The target was a HicA family toxin of a type II toxin-antitoxin system from Chloroflexota.

Target sequence: MSKKPEKTFALIFEKPDRNDIDWDDFITLLIYLGASIRQQGGSAHGIKLRNEYAVFHKPHPGHTLYQADLKRIRRFFTNAAIKKVEK

Starting minibinder sequence: MSAEELIDAAFALIERLQDYEDGAEEAQDSGEAKELYEFLEIMEEILEAELESMEEDEEEEDREELEGMLESLRSKKREFKRNFLKSQSQ

Predicted complex (target, then binder):
Amino acid sequence: MSKKPEKTFALIFEKPDRNDIDWDDFITLLIYLGASIRQQGGSAHGIKLRNEYAVFHKPHPGHTLYQADLKRIRRFFTNAAIKKVEK
Amino acid sequence: MSAEELIDAAFALIERLQDYEDGAEEAQDSGEAKELYEFLEIMEEILEAELESMEEDEEEEDREELEGMLESLRSKKREFKRNFLKSQSQ
């Protein structure tokens, strides 16, 4: 089993906020957790995970998560009751 | 509206809520907060009406998706009111 989703999850919650977390790794983590992802048009992605729904934007230009989005992502995972990611 | 279009509209409203919540530090009962709450009520009514009109053994996947979104919007509406519309939550 891959340990990459576990590492991506840990990086998202790491302090100080990182600026090098890859969008594709975030998407891989979401799929690993069973999320549904739909493209809303443009860079916007509608995401459902368990009972939580949120929107996140694919970075453009670039490929790493915006630091401003890390707070939203952490809240989204917490509200979806995701405490940690294991293999 | 199709189920797909309704889900897209609901996600757009969710995004507006996220943007408001990120930018609102101490804003209570603002005009924008009241407007967003009204949009949440309208979206809830639209989703309820669509679900009521759908055949149970037809469009099952769309039905389940709309039901899930409706439950999430209801939860978000309650939380939003509590956090930003204190005069209406008393």

Every structure and binding effect described here was predicted by computation, not measured.

## Candidate 1: D22S

D22S brought no predicted change in binding. Asp22, in the binder's first helix, had formed a salt bridge with Arg72 on a target helix, whereas the shorter, neutral serine only grazed that residue. The bridge seemed dispensable, perhaps because the binder's Asp19 also paired with Arg72. The starting design remained the parent.

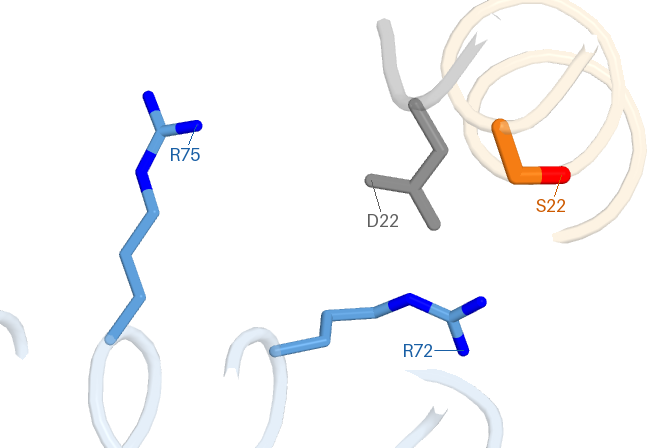
D22S beside target Arg72 and Arg75, with the old side chain gray, the new one orange and target residues blue. Here and below, any dashes link polar atoms that lie close in one sampled model; only those that persist from model to model count as bonds in the text.

## Candidate 2: F11M

The F11M variant's predicted grip on the target was far looser than before. Phe11, in the first helix, had lain against the target's strand residues Arg38, Gln40, Gly46, Ile47, Tyr53 and Val55. With methionine, no reliable binding pose emerged. A flexible chain, although hydrophobic, probably could not replace the broad, rigid ring. The mutation was dropped.

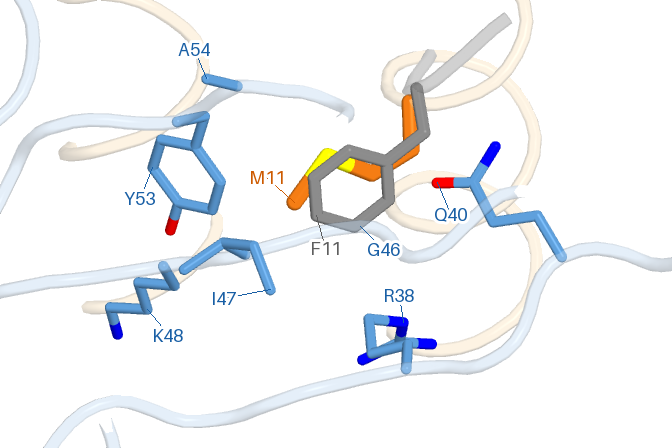
F11M with target Arg38, Gln40, Gly46, Ile47, Lys48, Tyr53 and Ala54.

## Candidate 3: E15Y

With E15Y applied, predicted binding was greatly reduced. Glu15, a helical turn beyond Phe11, had rested against target Val55 and His57 and hydrogen-bonded to the histidine. The tyrosine variant could not be placed on the target with confidence, suggesting that a bulky ring was a poor substitute for the carboxylate. The parent was kept.

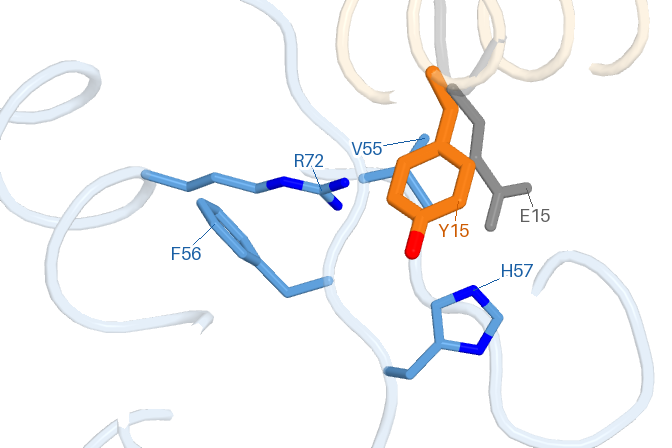
E15Y laid onto the parent's pose, with target Val55, Phe56, His57 and Arg72.

## Candidate 4: E15R

E15R gave a worse binder in the prediction. Like glutamate, arginine touched target Val55 and hydrogen-bonded to His57, but its packing shifted from His57 to Ala44. Elsewhere, binder Glu21 gained a salt bridge with target Arg72. These contacts did not explain the decline, although both replacements at position 15 had removed a negative charge facing an arginine-rich surface. Glu15 stayed.

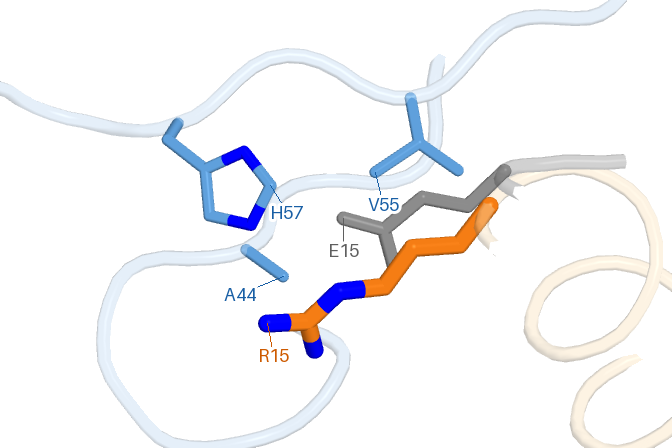
E15R with target Ala44, Val55 and His57.

## Candidate 5: M69Y

The M69Y variant's modelled hold on the target was much weaker than the parent's. Met69, in the binder's third helix, had packed against target Tyr53 and made a backbone hydrogen bond to it. Tyrosine left the complex without a dependable pose, possibly because its stiff ring could not adapt to the space methionine occupied. It was not retained.

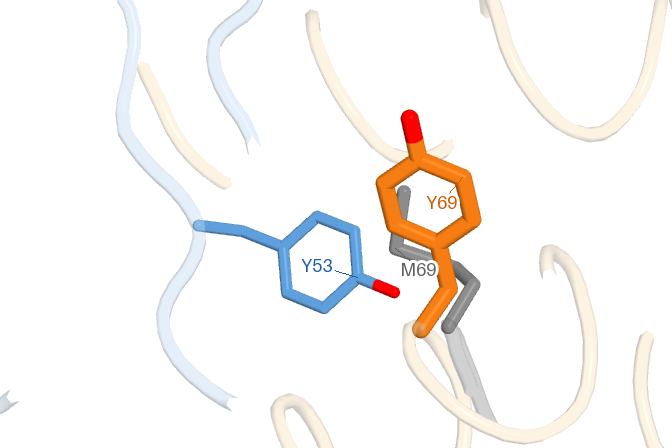
M69Y beside target Tyr53.

## Candidate 6: F11Y

With F11Y applied, binding was expected to fall sharply. The mutation added only a hydroxyl to the ring that had covered the target's strands, yet no convincing pose remained. The site may have lacked either room for that group or a hydrogen-bonding partner to offset its burial. Phe11 was kept.

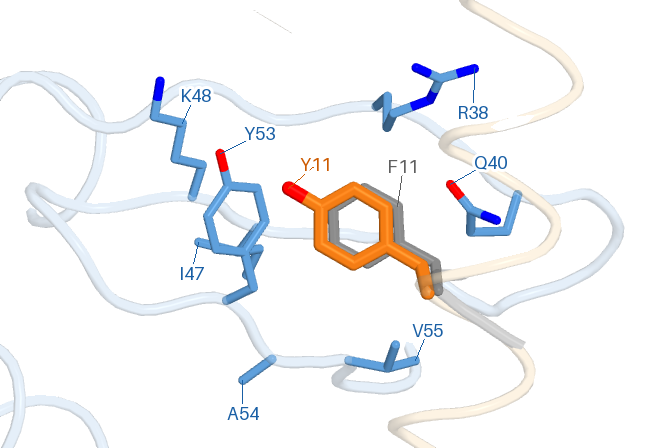
F11Y laid onto the parent's pose, with target Arg38, Gln40, Ile47, Lys48, Tyr53, Ala54 and Val55.

## Candidate 7: F11W

F11W made a poorer predicted binder. The binder adopted a different pose, in which Trp11 left phenylalanine's site and lay against target His57, Tyr66, Ala68 and Asp69. The larger indole presumably did not fit the original site, and the alternative arrangement did not make up the loss. The parent was unchanged.

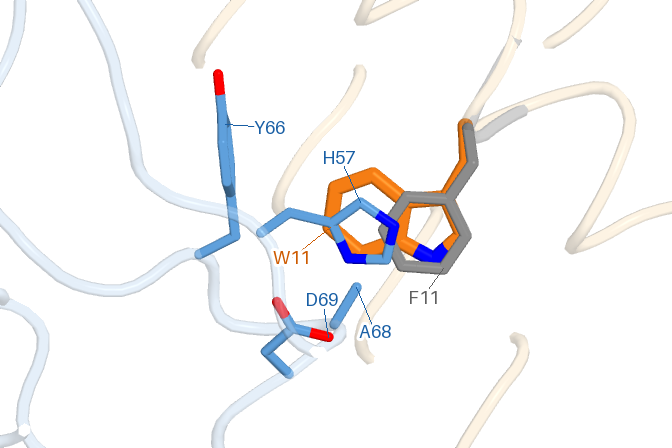
F11W with the parent binder laid onto the new pose, showing target His57, Tyr66, Ala68 and Asp69.

## Candidate 8: M69S

The M69S variant's computed grip was far looser than before. No trustworthy pose was found once serine replaced the methionine beside target Tyr53, probably because it was too short and polar to cover that ring. Together with M69Y, this suggested a need for a long but pliable nonpolar side chain. Met69 stayed.

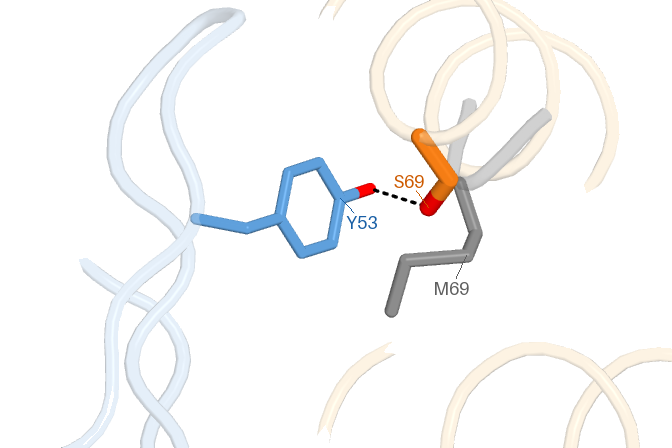
M69S beside target Tyr53.

## Candidate 9: F11G

With F11G applied, modelled binding was severely reduced. Glycine removed the entire side chain that had covered the target's strands, and the binder had no well-defined placement. Lost packing was the likely cause, perhaps compounded by glycine's tendency to destabilize helices. The mutation was discarded.

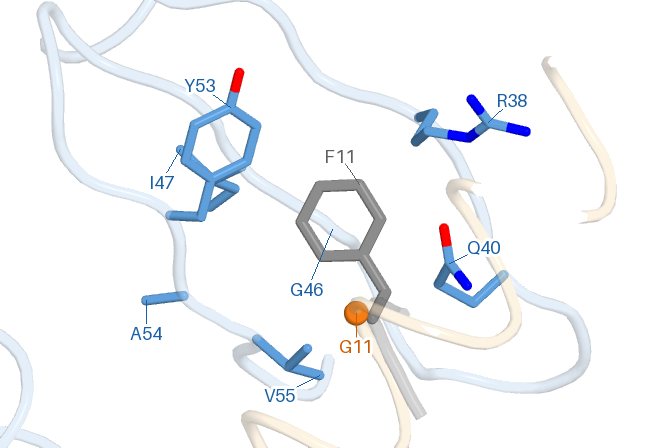
F11G laid onto the parent's pose, with target Arg38, Gln40, Gly46, Ile47, Tyr53, Ala54 and Val55.

## Candidate 10: E65Y

E65Y produced a better predicted binder. Glu65, in the third helix, had formed a salt bridge with target Arg38. Tyr65 instead packed against target Lys48 and Tyr53, with a backbone hydrogen bond to the latter. Binder Phe11 also gained contact with target Ala54, while binder Asp8 lost its backbone hydrogen bond to Gln40 and binder Lys76 its packing against Tyr53.

Burying a ring against a lysine's hydrocarbon chain and another aromatic ring was plausibly worth more than the ion pair, especially as Asp8 also paired with Arg38. This candidate became the parent.

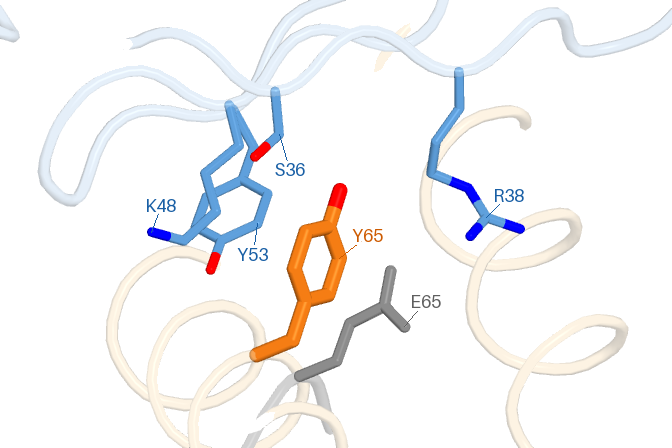
E65Y with target Ser36, Arg38, Lys48 and Tyr53.

## Candidate 11: F11I

The F11I variant's predicted grip was much looser than that of the new parent. There, Phe11 had contacted target Gln40, Gly46, Ile47, Tyr53, Ala54 and Val55, but the shorter, branched isoleucine yielded no credible pose. Taken together, the substitutions at this position implied that the site required phenylalanine's particular shape, with neither hydrophobicity nor aromaticity sufficient. Phe11 remained.

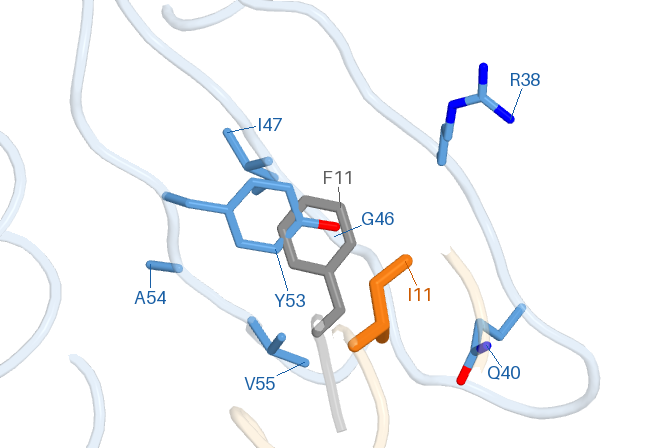
F11I with target Arg38, Gln40, Gly46, Ile47, Tyr53, Ala54 and Val55.

## Candidate 12: I14M

With I14M applied, binding was predicted to be greatly reduced. Methionine at this first-helix position still touched target Tyr53, as isoleucine had. However, binder Gln18 lost contact with target Ala54, and binder Lys76 lost its hydrogen bond to the Tyr53 backbone. The compact isoleucine may have helped seat both helices, though these changes did not fully explain so large a drop. Ile14 was retained.

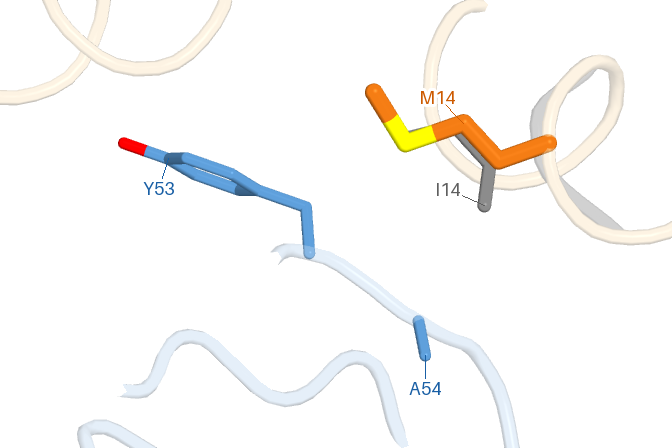
I14M with target Tyr53 and Ala54.

## Candidate 13: S72F

S72F gave a stronger binder in the prediction. Ser72, in the binder's third helix, had touched only target Tyr53, whereas phenylalanine lay against both Glu52 and Tyr53. Binder Lys76 lost a salt bridge with Glu52 and its hydrogen bond to the Tyr53 backbone. As at position 65, broader nonpolar packing appeared to outweigh the lost polar contacts. The new parent carried E65Y and S72F.

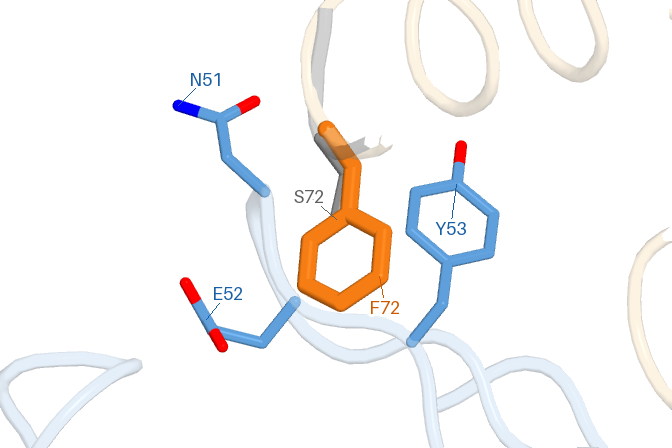
S72F with target Asn51, Glu52 and Tyr53.

## Candidate 14: S75R

The S75R variant's modelled grip on the target was tighter than before. Ser75, farther along the third helix, had made no consistent contact. The long arginine reached a salt bridge with target Glu52 and hydrogen-bonded to the backbone of Asn51 in the adjoining loop. Binder Asp8 also gained a hydrogen bond to target Gln40, and binder Gln18 gained packing against target Arg72.

The positive charge probably helped by supplying Glu52 with a partner in place of Lys76. S75R was carried forward with the two earlier mutations.

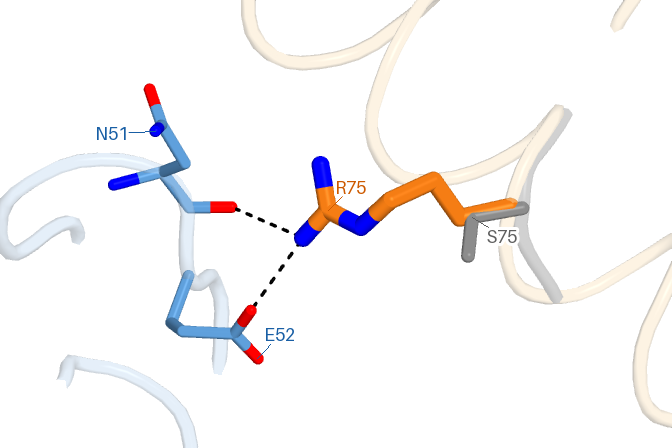
S75R with target Asn51 and Glu52.

## Candidate 15: D8S

With D8S applied, predicted binding was maintained. Asp8, in the first helix, had made a salt bridge with target Arg38 and a hydrogen bond to Gln40, and serine preserved only the hydrogen bond. A new bridge between binder Glu25 and target Lys71 may have compensated, or the original pair may have contributed little. The mutation was not adopted.

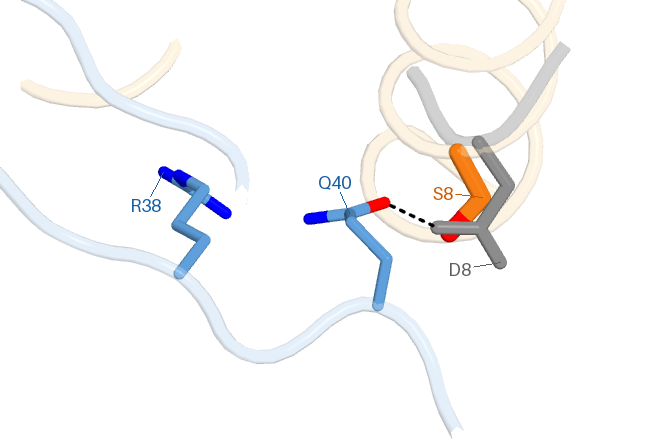
D8S with target Arg38 and Gln40.

## Candidate 16: E4V

E4V left predicted binding essentially unchanged. Glu4, near the start of the first helix, only brushed target Arg38 in the parent, and valine did the same. The position was probably too peripheral for its charge to matter much. The parent was kept.

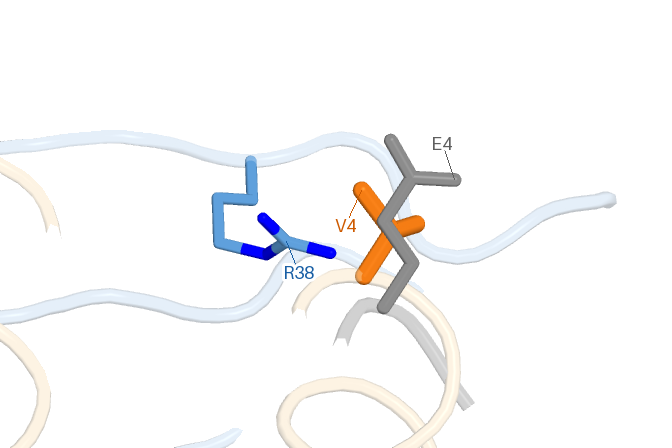
E4V beside target Arg38.

## The resulting design

Candidate 14, carrying E65Y, S72F and S75R, was the best overall. It was predicted to bind far better than the starting design, with a confidently modelled interface.

Final sequence: MSAEELIDAAFALIERLQDYEDGAEEAQDSGEAKELYEFLEIMEEILEAELESMEEDEEEEDREYLEGMLEFLRRKKREFKRNFLKSQSQ

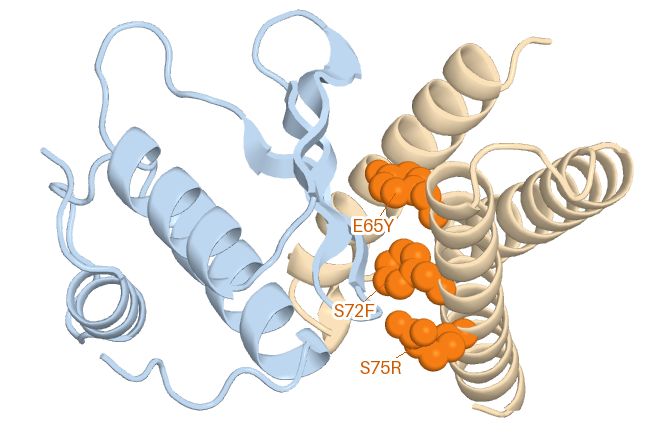
The final complex, with the target pale blue, the binder pale orange and the side chains that differ from the start shown as orange spheres.

The predictions favored a binder that covered the target's strands and surrounded its Tyr53. On the binder's first helix, this meant the flat, nonpolar ring of Phe11, the branched Ile14 and the acidic Glu15 facing target His57. On the third, it meant flexible, nonpolar Met69 flanked by aromatic rings at positions 65 and 72, with a long, basic side chain at 75 reaching target Glu52.

Binder Asp19, Glu21 and Asp22 complemented the target's Arg72 and Arg75 in the final model, although acidic residues at positions 4, 8 and 22 had each proved replaceable in the predictions for their respective parents. The changes to avoid were any of the tested departures from Phe11, methionine at 14, an aromatic or basic residue at 15, and a small polar residue or bulky ring at 69.